# Shaping a nanobody against a bacterial polyketide cyclase

Our target was a bacterial polyketide cyclase.

Target sequence: MSIKVAITVKDSLEHVWECWTQPDHIKEWYHAADTWYVPSAESDFKEGGAFKTRMAAMDKSGAFDFAGTFTSIVKHERIAFTLDDGRKVLVKFEEDEDGINITEEFDAAPGQAPDAQQMGWQLILRSFKSYVEN

Starting nanobody, numbered sequentially along the chain: QVQLQESGGGLVQAGGSLRLSCAASGSISSIVAVGWYRQAPGKEREQVAGITSNDELMYADSVKGRFTISRDNDTVYLQMNSLKPEDTAVYYCAAFQEIKTRPGSLRIYWGQGTQVTVSS

Modelled complex:
Amino acid sequence: MSIKVAITVKDSLEHVWECWTQPDHIKEWYHAADTWYVPSAESDFKEGGAFKTRMAAMDKSGAFDFAGTFTSIVKHERIAFTLDDGRKVLVKFEEDEDGINITEEFDAAPGQAPDAQQMGWQLILRSFKSYVEN
Amino acid sequence: QVQLQESGGGLVQAGGSLRLSCAASGSISSIVAVGWYRQAPGKEREQVAGITSNDELMYADSVKGRFTISRDNDTVYLQMNSLKPEDTAVYYCAAFQEIKTRPGSLRIYWGQGTQVTVSS
Repeated sequence: MSIKVAITVKDSLEHVWECWTQPDHIKEWYHAADTWYVPSAESDFKEGGAFKTRMAAMDKSGAFDFAGTFTSIVKHERIAFTLDDGRKVLVKFEEDEDGINITEEFDAAPGQAPDAQQMGWQLILRSFKSYVEN
Repeated sequence: QVQLQESGGGLVQAGGSLRLSCAASGSISSIVAVGWYRQAPGKEREQVAGITSNDELMYADSVKGRFTISRDNDTVYLQMNSLKPEDTAVYYCAAFQEIKTRPGSLRIYWGQGTQVTVSS
């Protein structure tokens, strides 16, 4: 089962791509809520390369890794990867008159409600939009 | 833990308006988003609108320009204008709570649903 989320970001495709892919940027926006932060992000940004984004609670109650391997990268168009648990993700970038449309389509994790996963990924997209546009 | 009480549904003629309300109570301090969803008979439930704790708004393309989501304290509203027969559905409020011990995961609470019927 796959879940899809989307957002439109009003900036150049080049800047959107840089903010999405560069670890120094990822550390600033990759959270669903301000109670979490990213102490480290690593990315070997190429097909077959690994990435790991570590997320931690501000109150130090927990931490986890969002990690996987890139399977396809087409600059300014799409990024595909497989998470360490085998779930597949496809990210697409399309420019139109409203800005840069980003879509993410991902395999649902077992044991969590699909609508909760969709909202969680959507909230991270909103954090990205806020980061890029402000 | 979180209780949601929906109200405002009913029967309305095409072109009319309705305002839905979703009052939240209980352990609401960690709610990061509230959404309105709808399900028509024989169709999958779909998101209609959402509002984050930072007042960022989300809308489905099918309702943009006609529906407005807003929040006043612990109550979230959905103003539905220019209603069409295809808007006929059960509308659900959903609250998304941060799970403190599972970062990046959300707990979802559903209301009971309120029927909206738009006659032509």

Every structure and binding outcome you will meet here was predicted by computer, and none was measured in the laboratory.

## 1. G104L/I108H

We began in CDR3 with G104L/I108H, a far poorer predicted binder than the starting design. Gly104 had only grazed the target's Phe64, whereas leucine pressed against its Met55, Phe64, Phe66 and Ile124. His108 kept target Ala116 but traded Asp115 for Ala113. Notice that the added hydrophobic contact did not save this pair.

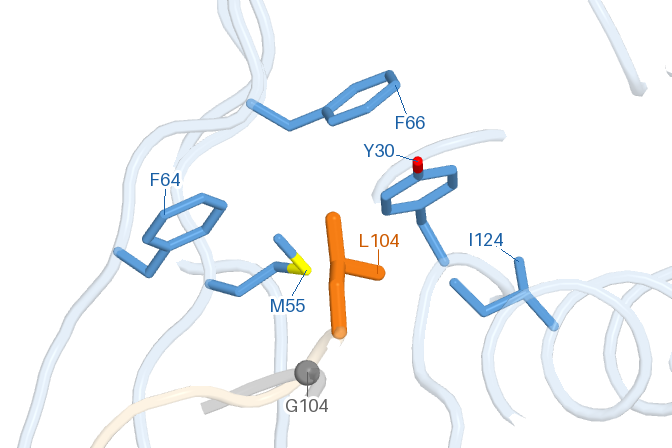
G104L, with the old side chain gray, the new one orange, and target residues including Met55, Phe64, Phe66 and Ile124 blue. These views use one predicted model apiece and draw its polar contacts as dashes; only those that persist from model to model count as bonds in the text.

## 2. F96L/G104S/L106Y

F96L/G104S/L106Y was predicted to weaken binding greatly. The binder's Phe96 had rested on target Ala116 and Met119, and its Leu106 on Met119 and Gly120, all along a helix. The variant could not be placed reliably, so we had no new contacts to read.

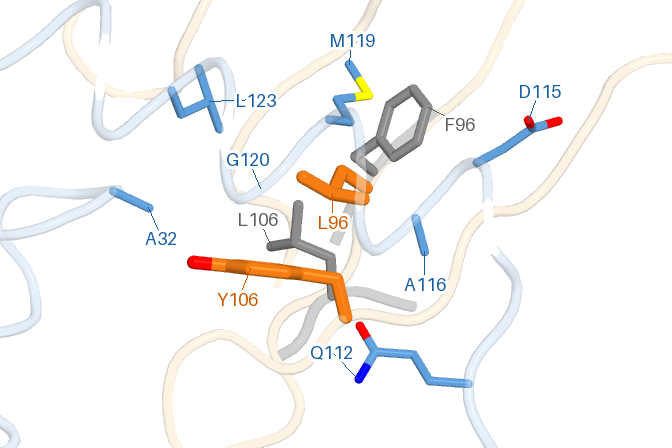
F96L and L106Y near target Ala116, Met119 and Gly120.

## 3. F96L

Taken alone, F96L gave a far poorer predicted binder, again without a trustworthy pose. Leucine is hydrophobic too, so the target's Ala116 and Met119 probably needed the broad face of the aromatic ring.

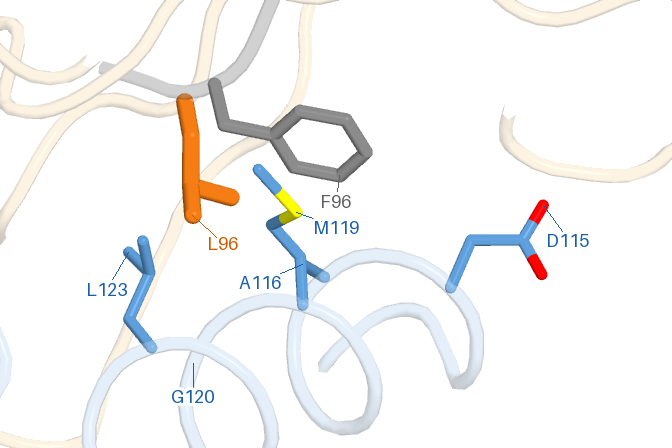
F96L beside target Asp115, Ala116 and Met119.

## 4. L57F/L106F/I108Y

With L57F/L106F/I108Y, predicted binding weakened sharply. In CDR2, the backbone of Leu57 had hydrogen-bonded to target Arg126, while CDR3's Leu106 and Ile108 lay against the helix. The new rings may have been too bulky, but the placement was too uncertain to tell.

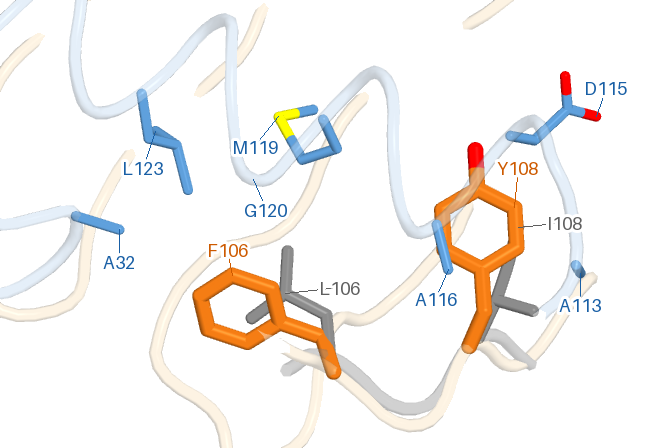
L106F and I108Y near target Asp115, Ala116, Met119 and Gly120.

## 5. I108V

I108V produced a better predicted binder and became the working design. Isoleucine had touched target Asp115 and Ala116, while valine kept only Ala116. Elsewhere, binder Glu56 stopped leaning on target Arg126, though their salt bridge remained. Perhaps drawing a greasy side chain back from a charged aspartate helped.

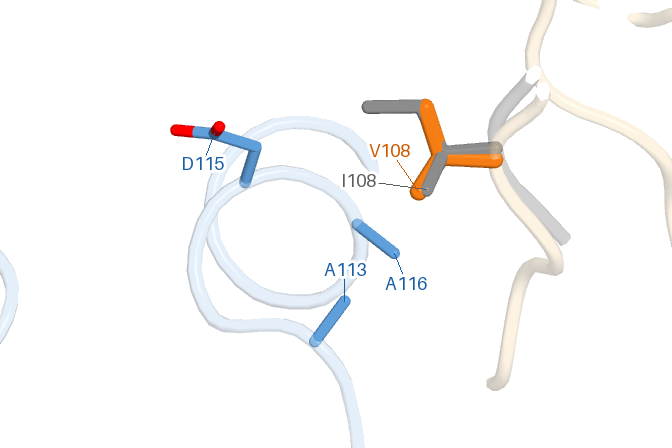
I108V beside target Ala113, Asp115 and Ala116.

## 6. E56Q

In CDR2, E56Q left predicted binding essentially unchanged. Glutamate's salt bridge to target Arg126 gave way to simple packing by glutamine, suggesting that the charge was dispensable. The working design kept Glu56.

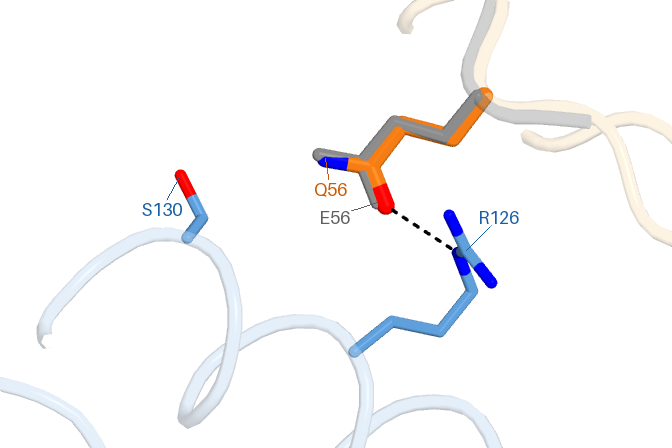
E56Q with target Arg126 and Ser130.

## 7. V32Y/K100N/S105N

V32Y/K100N/S105N was a much poorer predicted binder. In CDR1, Tyr32 retained valine's contact with target Ala33 and added a hydrogen bond to Thr35. In CDR3, Asn105 hydrogen-bonded to target Gln112, which serine had only brushed. Against that, Asn100 lost lysine's salt bridge to target Asp59, and binder Pro103 left target Ala63. Those losses may have outweighed the gains.

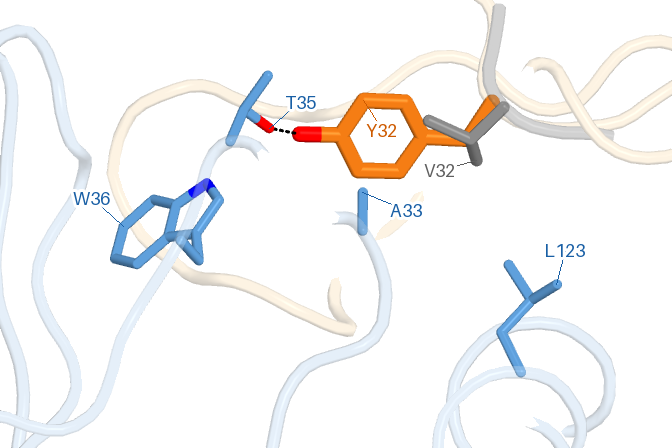
V32Y near target Ala33, Thr35 and Trp36.

## 8. A33P/N54D

Binding was predicted to weaken with A33P/N54D. Proline in CDR1 met target Met119 and Leu123, just as alanine had. In CDR2, however, Asp54 put a negative charge beside the target's Asp34, which neutral asparagine had grazed. Repulsion is a plausible explanation, though the proline may also have contributed.

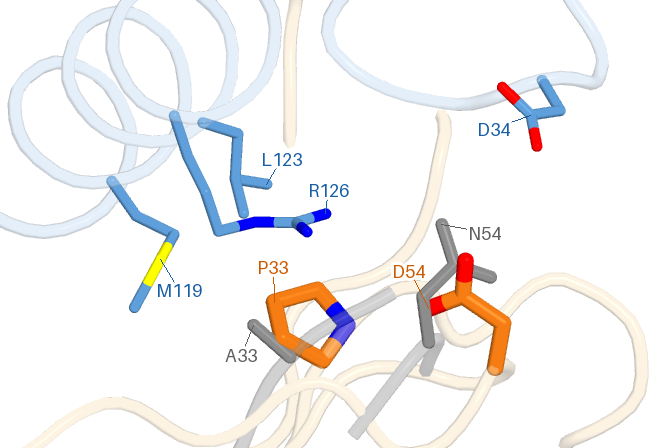
A33P and N54D with target Asp34, Met119 and Leu123.

## 9. N54T/K100R

N54T/K100R made little difference to predicted binding and was not kept. Thr54 lost asparagine's faint contact with target Asp34. Arg100 exchanged the salt bridge to target Asp59 for a backbone hydrogen bond with target Ser61, so that bridge appeared replaceable in this setting.

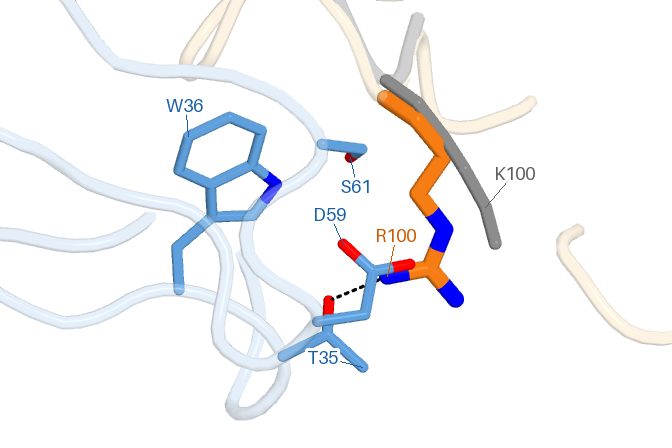
K100R near target Asp59 and Ser61.

## 10. T52I/E98G

Next came T52I/E98G, a poorer predicted binder. In CDR2, Ile52 settled against target Leu123 and Arg126, where threonine had only skimmed Leu123, and binder Glu56 regained its packing on Arg126. But binder Ala33 lost Leu123, and CDR3's Gly98 gave up glutamate's hydrogen bonds to target Thr35 and Trp36. Either change could have been responsible.

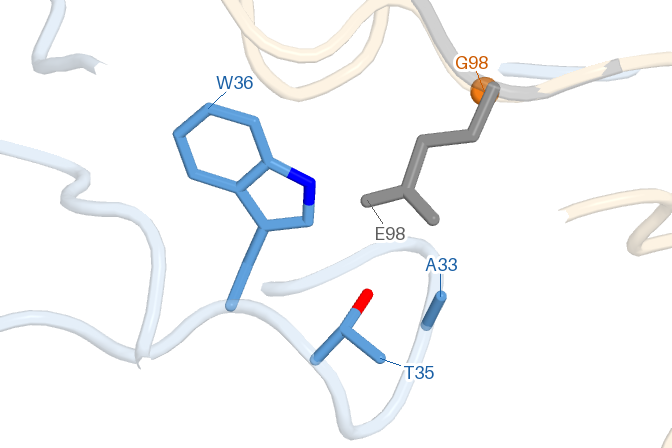
E98G beside target Ala33, Thr35 and Trp36.

## 11. N54R/Q97R/T101G

N54R/Q97R/T101G was predicted to strengthen binding, and all three changes joined I108V in the working design. Arg54 turned a glancing contact with target Asp34 into a salt bridge. In CDR3, Gly101 formed a backbone hydrogen bond with target Ser61, which threonine had scarcely reached, while position 97 made no lasting contact before or after.

Elsewhere, binder Glu56, Glu98 and Pro103 gained packing on target Arg126, Thr35 and Ala56, respectively, although Glu98 lost its hydrogen bond to Trp36. Charge pairing at binder position 54 would fit what we saw with aspartate, but no change was tested alone.

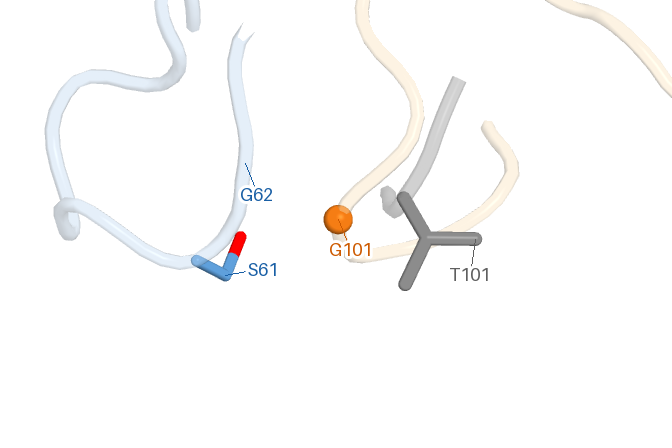
T101G beside target Ser61 and Gly62.

## 12. P103T

The single CDR3 change P103T made a far poorer predicted binder. Proline had nestled among the target's Trp36, Met55, Ala56, Ala57, Gly62 and Ala63, whereas threonine reached Trp36, Met55 and Phe64. Binder Gly101 also lost its bond to target Ser61, and Glu98 its packing on target Thr35. The proline ring probably both fitted this surface and held the loop in shape.

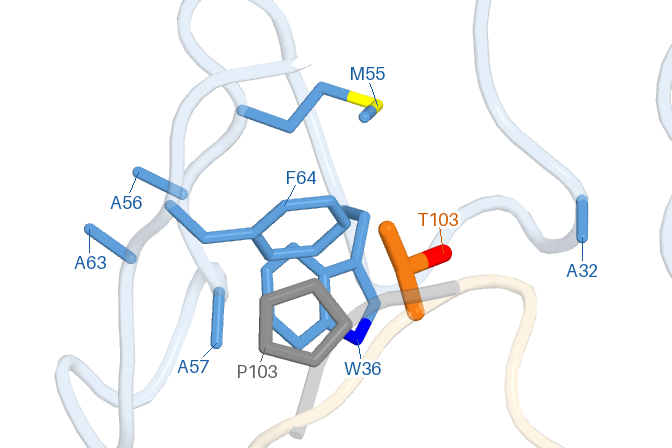
P103T among target Trp36, Met55, Ala56, Ala63 and Phe64.

## 13. V32T

Predicted binding stayed about level with V32T. In this working design, valine lay against target Leu123, while the similarly sized but polar threonine only brushed the target's Ala32, Ala33 and Leu123. Close packing here seemed to matter little, and Val32 stayed.

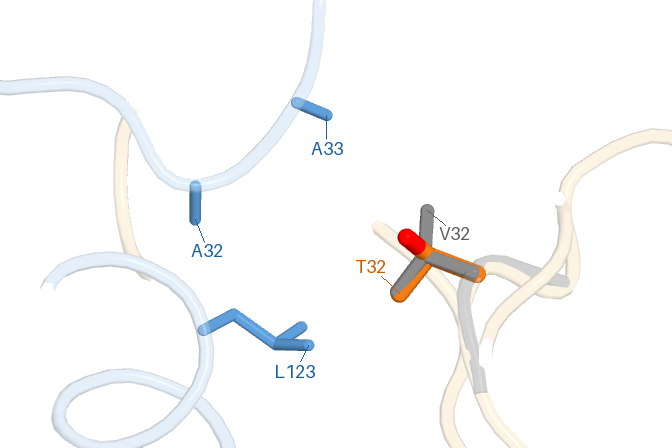
V32T near target Ala32, Ala33 and Leu123.

## 14. S30G/E98T

S30G/E98T yielded a better predicted binder, and both changes were carried forward. Position 30 in CDR1 had no stable target contact as either residue. Thr98 gave up glutamate's hydrogen bond and packing with target Thr35 and rested on Trp36 instead. A compact side chain may have suited that aromatic surface, though an indirect effect of Gly30 remained possible.

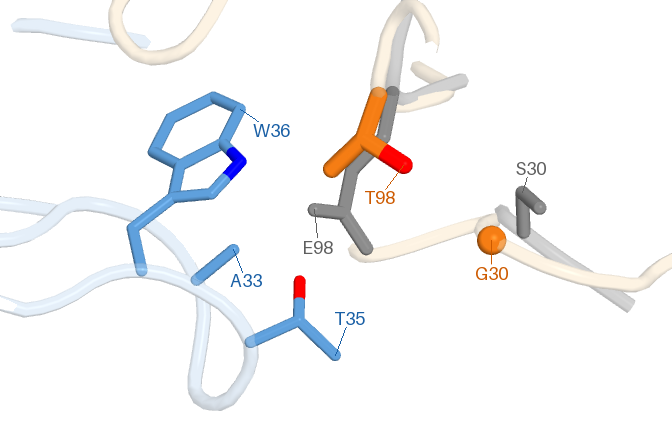
S30G and E98T, with target Ala33, Thr35 and Trp36.

## 15. F96Y/R102G/G104R

For F96Y/R102G/G104R, the prediction was much weaker binding. Tyr96 preserved phenylalanine's contacts, and position 102 touched the target only lightly either way. Where glycine had grazed target Trp36 and Met55, Arg104 reached its Tyr30, Phe66, Gly120, Trp121 and Ile124, hydrogen-bonding to Tyr30.

Binder Leu106 gained target Gly120, but Thr98, Lys100 and Gly101 lost their respective interactions with target Trp36, Asp59 and Ser61. Accommodating arginine may have pulled CDR3 out of position.

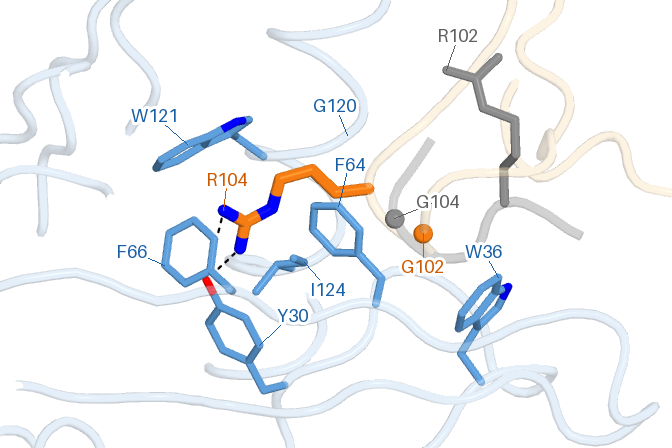
G104R and R102G near target Tyr30, Trp36, Phe66 and Trp121.

## 16. R54N/G104S/S105W

R54N/G104S/S105W was a far poorer predicted binder. Asn54 forfeited the salt bridge to target Asp34, Ser104 made only faint contacts, as glycine had, and Trp105 leaned on target Gln112, which serine had skimmed.

New contacts appeared, including a hydrogen bond from framework Gln47 to target Gln122. However, binder Phe96 left target Asp115, Thr98 left target Trp36, and Lys100 lost its bridge to target Asp59. The cost may have been spread across these losses.

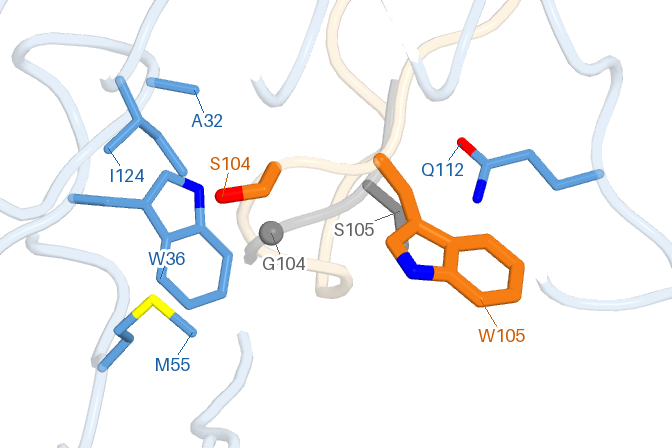
G104S and S105W near target Trp36, Met55 and Gln112.

## What this target wants from a binder

The best design came from variant 14 and carried S30G/N54R/Q97R/E98T/T101G/V108 relative to the start, the valine coming from I108V. It was a far better predicted binder than the starting nanobody, with a confidently modelled interface.

Final sequence: QVQLQESGGGLVQAGGSLRLSCAASGSISGIVAVGWYRQAPGKEREQVAGITSRDELMYADSVKGRFTISRDNDTVYLQMNSLKPEDTAVYYCAAFRTIKGRPGSLRVYWGQGTQVTVSS

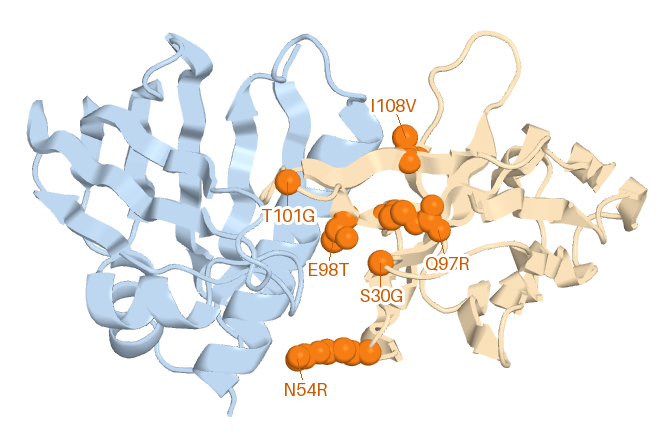
The final complex, with the target pale blue, the binder pale orange, and side chains that differ from the start as orange spheres.

So what should you take away? Along the target's helix, the predictions favored an aromatic Phe96 on Ala116 and Met119, with a small Val108 alongside. Binder Val32, Ala33, Thr52, Met58 and Leu106 covered the hydrophobic patch at target Met119 and Leu123, while framework Arg45 and Trp110 met target Asp115.

Around the target's Trp36, they favored a rigid Pro103 and, less certainly, a compact Thr98, with Gly101 offering its backbone to target Ser61. Positive side chains at binder positions 54 and 100 complemented target Asp34 and Asp59, although neither was tested alone. Positions 32 and 56 tolerated conservative changes.

The predictions argued most clearly against leucine at binder position 96 and threonine at 103. From combined changes, they also cautioned against a negative charge at 54, glycine at 98, aromatic bulk at 106 and 108, and replacing Gly104, even where a larger residue touched more of the target.